# Designing a minibinder against RNA polymerase subunit sigma-24

The target was RNA polymerase subunit sigma-24 from Flavobacteriales, possibly a single domain of it.

Target sequence: METDNHKKLQAFFKQEYQILTQYVNGRIRANTQRDAEDIIQDVALKLFSGADRYAPIQNVAGFVYRSIKNKIVDVMRKNGRNPRMESIEEAQVPEFAQSLNFSNAGETDAQMEKKLVTAIHQLKPMYRDIILAIDFEGYSYREIAEETGIPEGTLMSQRHRAIAQLYKKMEIEILSK

Starting minibinder: SARRSFLRARVLLARRRYRELKREGASRAALSRIRIGVFEMLSRFAESDGETDELFEEFQRDL

Predicted complex (target, then binder):
């Protein structure tokens, strides 16, 4: 008899396998789709083997995504990649949360959302498109590079400039730490 | 806090984009891509797994 957690995991992996594979492939430098599938299969094996012992899973998507993120980090460390280096590159791009000027701290969530939407729509199409793809639609630089023919390094530089323009339009100061 | 307010604003914008694409007939894969991206953002910038889970649940509520 399958547990409730087992049924939740089974339904989730059945529906999401292909997009999970694409996600993992975009985060690791896999030579083939097989390496990404191996990661997903390893995560699935671990989660199904533990399903009877977990507390009832309230949010299956979050549970699985966290496990996949942890596995990606482990795989990158074993391959001699420095996960901190990838985080450092992204951290050198202005962080939305950590770079905010507290002088704007009195805004409501709705006012902040409106400012963000307005600022994104005011960006040049190139800058708007990269921010939407990366920061809101879940694409990786690798996926965009494969689709557009634009090198990943160029896309990273474009996003860096796009975020700087976004902050300028939102009138947010970037605080030095 | 300003950090949490801005993080939540990003969640609400992604939620708006999700609903817009769903209304326009976007594929399940495209919608799932947004959902994965929201979780990734939260796991990077939230102060704890608890805050990640809270805001991710808010993203998914009534979609």
């Amino acid at each position: 008899m399958e547990t409730d957690n087992h049924k939740k995991l089974q339904a989730f992996f059945k529906q999401e396998y292909q997009i999970l594979t694409q996600y993992v492939n975009g985060r690791i430098r896999a030579n083939t789709q097989r390496d990404a599938e191996d990661i997903i299969q390893d995560v699935a094996l671990k989660l199904f083997s533990g399903a009877d012992r977990y507390a009832p899973i309230q949010n299956v998507a979050g549970f699985v995504y966290r496990s996949i993120k942890n596995k990606i980090v482990d795989v990158m460390r074993k391959n001699g990649r420095n996960p901190r280096m990838e985080s450092i590159e992204e951290a050198q791009v202005p962080e939305f949360a950590q770079s905010l000027n507290f002088s704007n701290a009195g805004e409501t969530d709705a006012q902040m959302e409106k400012k963000l939407v307005t600022a994104i729509h005011q960006l040049k199409p190139m800058y708007r498109d990269i921010i939407l793809a990366i920061d809101f639609e879940g694409y990786s630089y690798r996926e965009i590079a494969e689709e557009t023919g634009i090198p990943e390094g160029t896309l990273m530089s474009q996003r860096h400039r796009a975020i700087a323009q976004l902050y300028k339009k939102m009138e947010i100061e970037i605080l030095s730490k | 806090s300003a950090r949490r307010s801005f993080l939540r604003a990003r969640v609400l914008l992604a939620r708006r984009r999700y609903r817009e694409l769903k209304r326009e007939g976007a594929s399940r894969a495209a919608l799932s891509r947004i959902r994965i991206g929201v979780f990734e953002m939260l796991s990077r910038f939230a102060e704890s797994d608890g805050e990640t889970d809270e805001l991710f649940e808010e993203f998914q509520r009534d979609l």

All structures and outcomes here were computed, and no affinity was measured.

## The binder's N-terminus and the patch around target Y65

The first trial was A2P, at the start of binder helix 1, where alanine grazed target L100. Predicted affinity rose, and the variant became the incumbent. Proline only brushed target F102, so contacts hardly explain the gain; its rigidity may have steadied the helix's first turn.

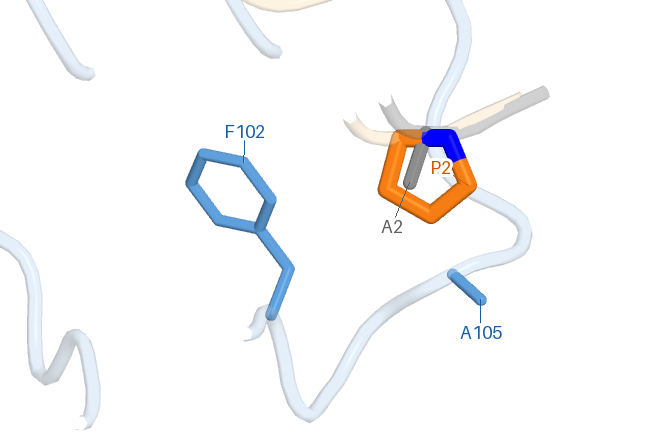
Close-up of A2P near target F102 and A105, with the old side chain gray, the new one orange and target residues blue. Throughout, dashed lines are the polar contacts of just the one model drawn; the discussion ignores those that don't recur across predictions.

F39M replaced a helix 2 phenylalanine lying against target G62, Y65 and R66. In predicted binding, the incumbent had a large advantage. The variant could not be placed reliably, suggesting that flexible methionine was a poor stand-in for a flat ring here.

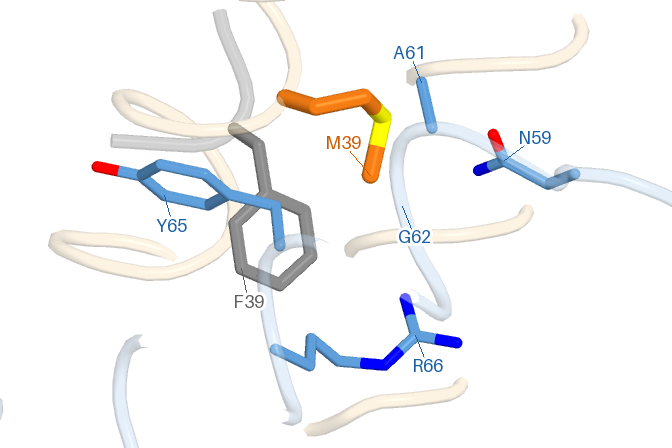
F39M with target G62, Y65 and R66.

P2W exchanged the proline, with its light touch on target F102, for tryptophan. The modelled hold became far looser. Tryptophan did reach target A97 and L100, but the extra contact apparently could not make up for accommodating its bulk or losing proline's constraint.

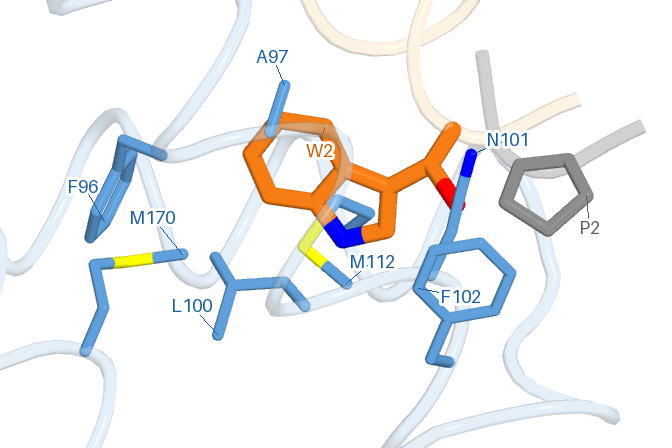
P2W with target F96, A97, L100 and F102.

The next trial paired A9I with Q60L. In helix 1, A9 sat against target M112 and E113; in helix 3, Q60 hydrogen-bonded to target N59. Predicted affinity fell. I9 met M112 and L116, L60 only skimmed N59, and the pose shifted, costing binder R16 its salt bridge to target E113. Isoleucine may have wedged helix 1 outward, though the pair leaves the cause uncertain.

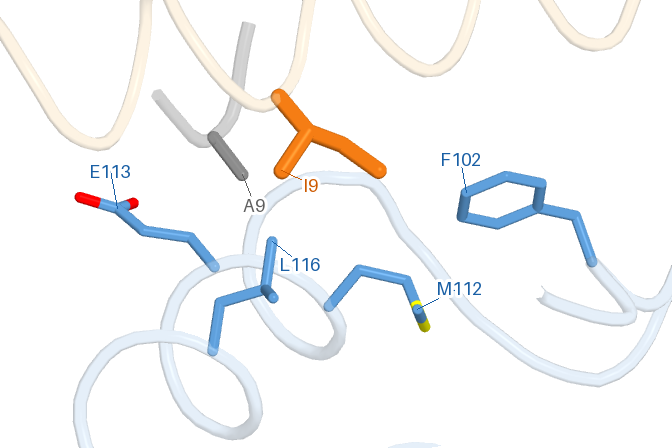
A9I with target M112, E113 and L116.

## Around target E137 and N59

I34R put arginine in place of a helix 2 isoleucine resting on target E137. The computed comparison went heavily to the incumbent. No dependable pose emerged, despite the prospect of a salt bridge. The site probably lacked room for a long, charged side chain.

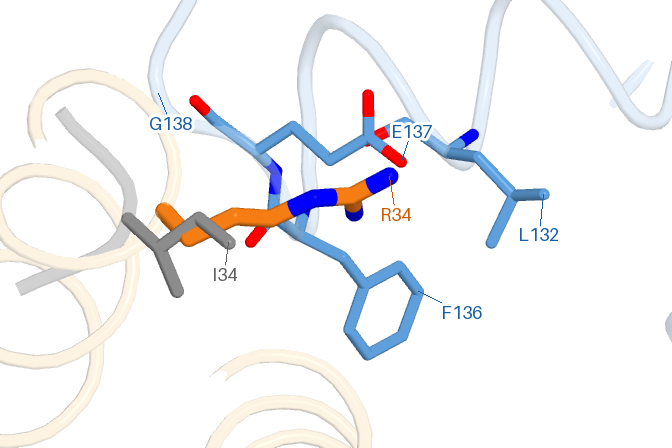
I34R, laid onto the earlier pose, with target F136, E137 and G138.

Q60A, tried alone, removed the hydrogen bond to target N59. The predicted hold was essentially unchanged. Alanine made no steady contact and the binder took a different pose, so the bond looked dispensable, although the change of pose clouds that reading.

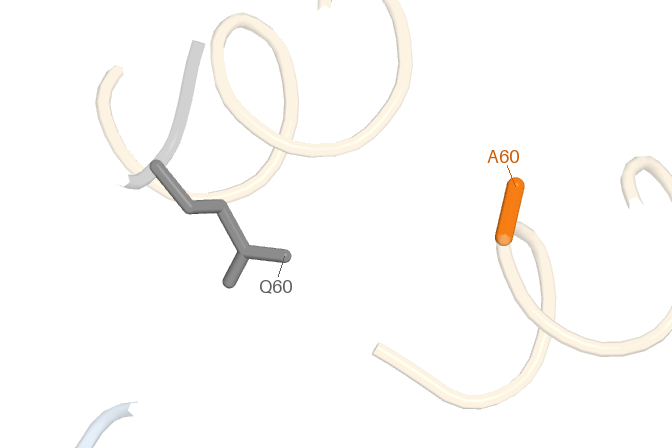
Q60A, with the old binder laid onto the new pose and no target residue close enough to draw.

R17E reversed the charge of a helix 1 arginine that lay along target E137 and formed a salt bridge with it. Predicted affinity dropped sharply. The complex could not be modelled with confidence, plausibly because attraction had turned into repulsion.

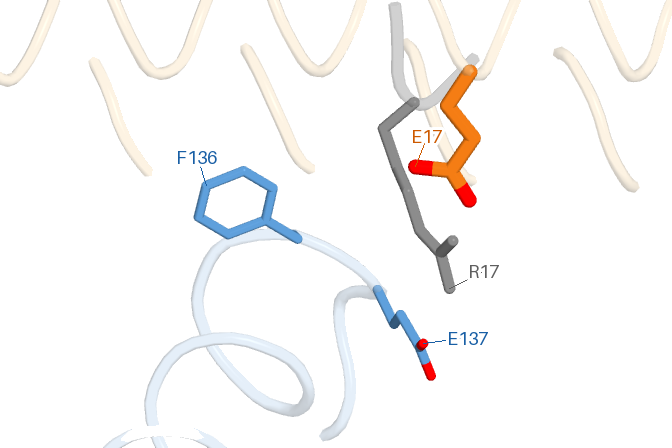
R17E with target F136 and E137.

## The contact faces of the helices

A9D introduced an acid where alanine nestled against target M112 and E113. Modelled binding strongly favored the incumbent. The variant had no trustworthy placement. Aspartate would probably be partly buried beside another carboxylate, paying for both lost water and repulsion.

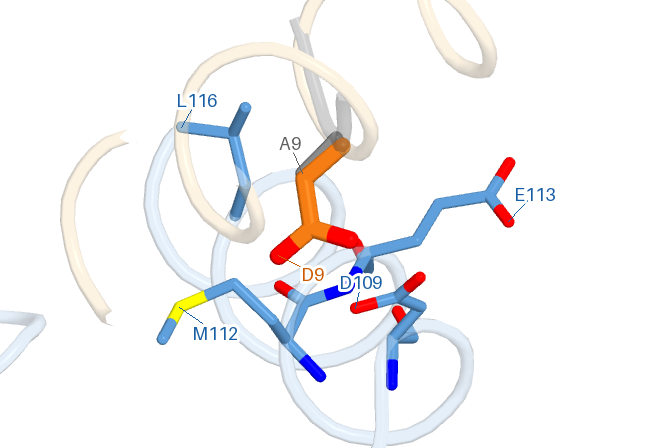
A9D, laid onto the earlier pose, with target D109, M112, E113 and L116.

R10E and F39Y came together. In the incumbent, R10 formed a salt bridge with target D135 and leaned on F136, while F39 covered target G62, Y65 and R66. The predicted grip was far weaker, and the pose was uncertain. Glutamate facing D135 is an obvious suspect, but tyrosine's added hydroxyl could also have been at fault.

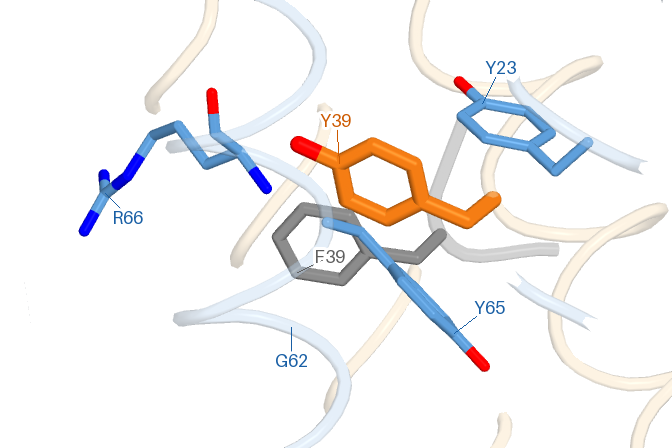
F39Y with target Y23, G62, Y65 and R66.

A9S with F56L altered both the alanine beside target M112 and E113 and a helix 3 ring spanning target N59, A61, G62 and Y65. Computed affinity fell steeply, with no convincing arrangement of the complex. Either a hydroxyl in a snug site or the loss of a broad aromatic surface could have been responsible.

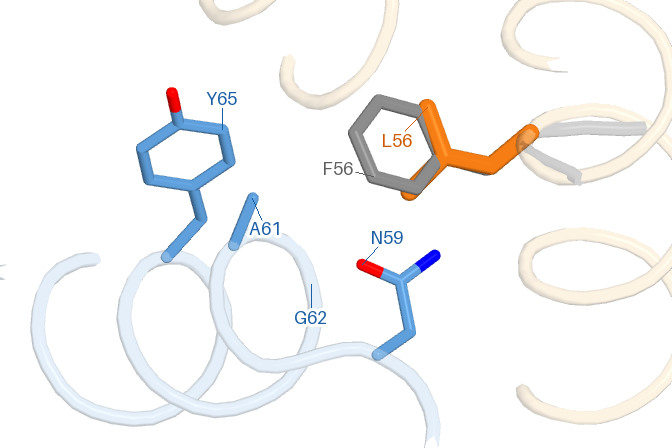
F56L, laid onto the earlier pose, with target N59, A61, G62 and Y65.

T52W enlarged a helix 3 threonine that only just reached target R66. The incumbent was far ahead in predicted binding. The variant found no reliable pose. So faint an original contact explains little, but tryptophan may have crowded the neighboring binder residues F39 and F56.

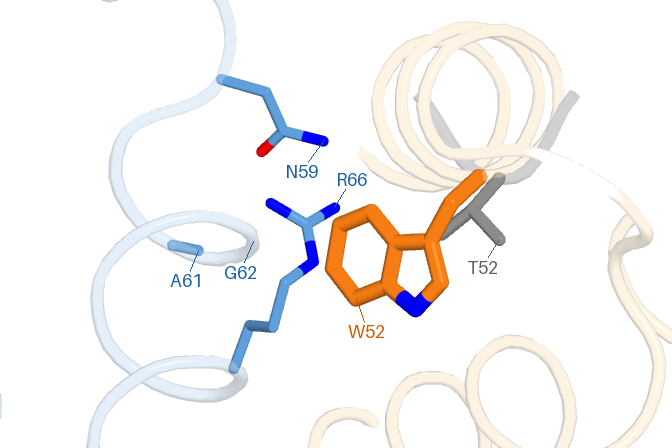
T52W with target N59, G62 and R66.

R10Y traded the arginine that paired with target D135 and touched F136 for an aromatic residue. The modelled hold tightened, and this became the incumbent. Tyrosine hydrogen-bonded to D135 while fitting against target L116, F136, I163 and L166, and binder F6 also gained I163 and L166. The site appeared to be a hydrophobic pocket with a polar edge, and tyrosine could satisfy both. That seemingly outweighed lost contacts with target D109 and E113.

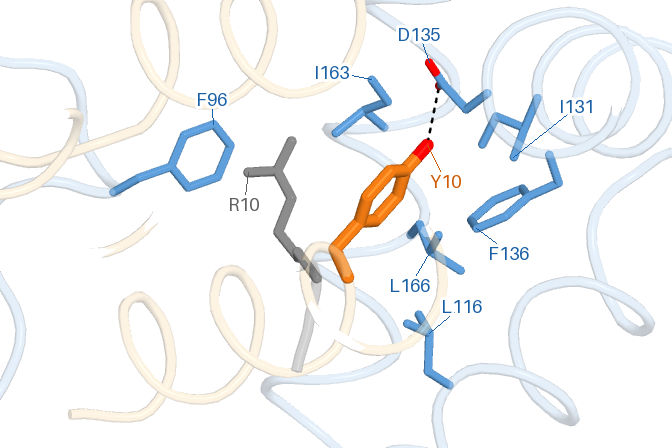
R10Y with target L116, D135, F136, I163 and L166.

## The rim, helix 2 and the basic patch

S1D and A29E added acids at the margins, where S1 flanked target F102 and S103, and A29 of helix 2 brushed target I19. Predicted affinity stayed level, so neither was kept. D1 had no lasting contact, while E29 rested on I19. Both charges could probably remain in water at little cost.

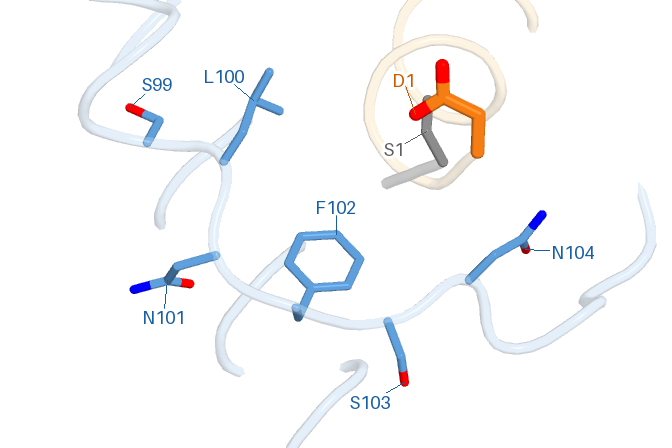
S1D with target F102, S103 and N104.

I34V shortened the isoleucine, which now lay against target G138. Computed binding was a tie, and the incumbent stayed. Valine made only glancing contact with target I134, D135, E137 and G138. Together with the arginine result, this suggested that being compact and nonpolar mattered more than filling the space.

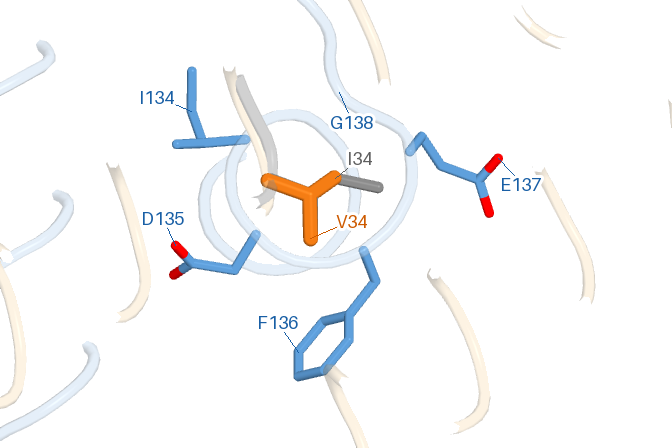
I34V with target I134, D135, E137 and G138.

S5A was combined with E40D. S5 in helix 1 lightly touched target S103, M112 and I174; E40 in helix 2 lay against target Y23, formed a salt bridge with R159 and hydrogen-bonded to H160. The predicted hold was tighter, and both substitutions were carried forward. A5 remained peripheral. D40 gave up H160 but kept Y23 and bridged to both R27 and R159. The shorter acid may have sat better between the arginines, and alanine may have stabilized helix 1; their contributions were not separated.

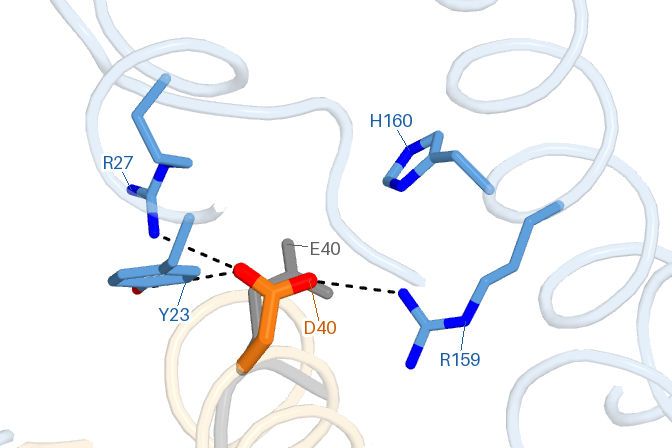
E40D with target Y23, R27, R159 and H160.

Y10Q with D40Y changed both the tyrosine in the pocket by target D135 and the aspartate between target R27 and R159. Predicted affinity was greatly reduced. Q10 retained only target L116, and Y40 only target Y23. An underfilled pocket and the missing salt bridges probably both hurt, in unknown proportion.

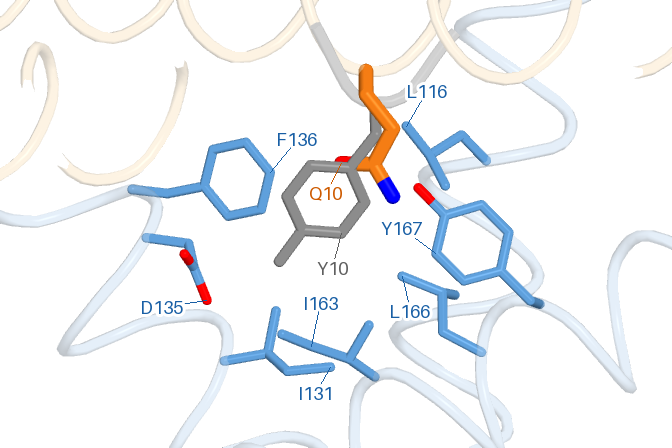
Y10Q with target L116, D135, F136, I163 and L166.

G37R added a side chain to a helix 2 glycine whose backbone hydrogen-bonded to target R159. Neither design had the edge in modelled binding, and glycine stayed. Arginine lay along target I134 and hydrogen-bonded to the backbone of I134 and Y139. However, binder F6 and Y10 both lost target I163, so gains on one helix may have been offset on the other.

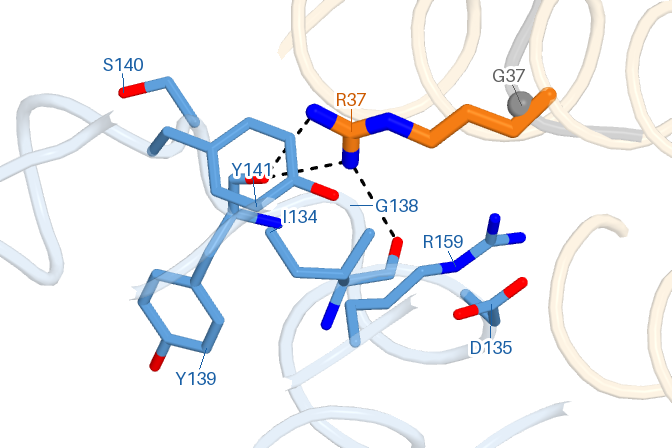
G37R with target I134, Y139 and R159.

## Along helix 1 and the loop at target G138

F6Y and R33I were tried together. F6 in helix 1 sat among target L116, I163, L166, Y167 and M170; R33 in helix 2 ran along target G138, Y139 and S140, hydrogen-bonding to the G138 backbone. The predicted grip held about steady, and the pair was not adopted. Y6 kept L166, Y167 and M170, while I33 lost the hydrogen bond but reached target I19 and I134. Binder Y10 lost some packing as binder R44 and F45 gained contacts, which looked like an even exchange.

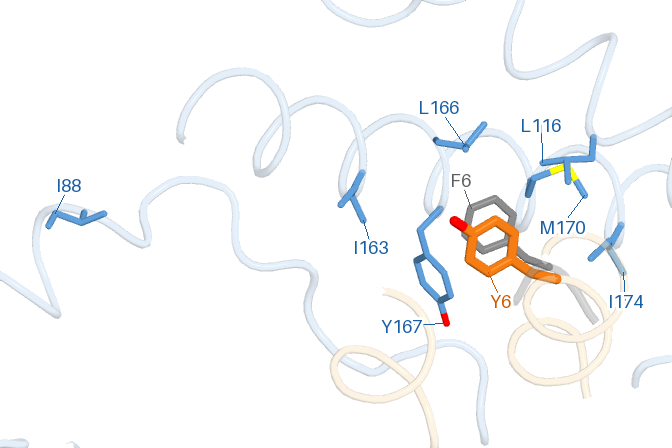
F6Y with target L116, I163, L166, Y167 and M170.

L12H replaced a helix 1 leucine resting on target D109. Computed affinity neither rose nor fell appreciably, and leucine was retained. Histidine merely skirted target D109 and E113, as might be expected of a tolerant position at the edge of the interface.

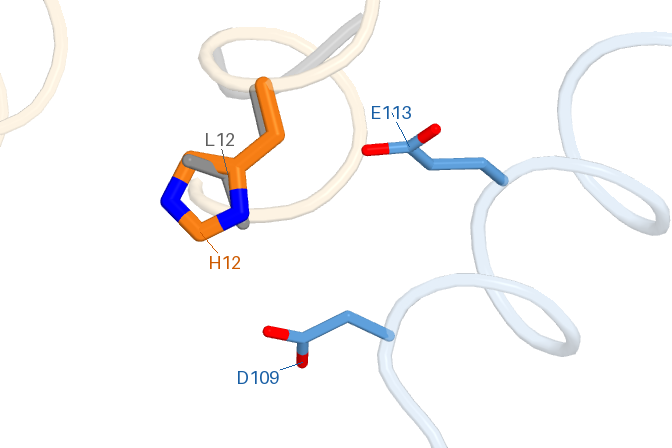
L12H with target D109 and E113.

## What the target wants from a binder

The best design carried A2P, S5A, R10Y and E40D. Its interface was confidently modelled, and its predicted binding was far better than that of the starting design.

Final sequence: SPRRAFLRAYVLLARRRYRELKREGASRAALSRIRIGVFDMLSRFAESDGETDELFEEFQRDL

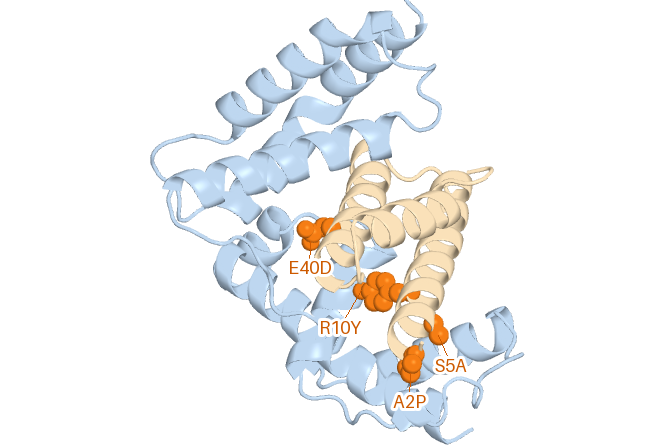
The final complex, with the target pale blue, the binder pale orange and side chains differing from the start as orange spheres.

On helix 1, the predictions favor aromatic residues at binder positions 6 and 10, filling the hydrophobic surface around target L116, F136, I163 and L166. Tyrosine at 10 also satisfies target D135. They favor a small, nonpolar residue at 9 against target M112, a positive charge at 17 facing target E137, and proline at 2.

On helices 2 and 3, they favor keeping binder F39 and F56 against the patch around target Y65, a compact hydrophobic residue at 34, and an acid at 40 between target R27 and R159. The evidence for positions 40 and 56 comes only from paired substitutions. Binder positions 1, 12, 29, 33, 37 and 60 appeared more forgiving.

The predictions argue against acids at binder positions 9 and 17, and probably 10, all of which face target carboxylates. They also disfavor methionine at 39, arginine at 34, and tryptophan at the lightly contacting positions 2 and 52. Added contact alone did not improve predicted binding; side chains seemed to help when their size and chemistry suited the site and left the main anchors seated.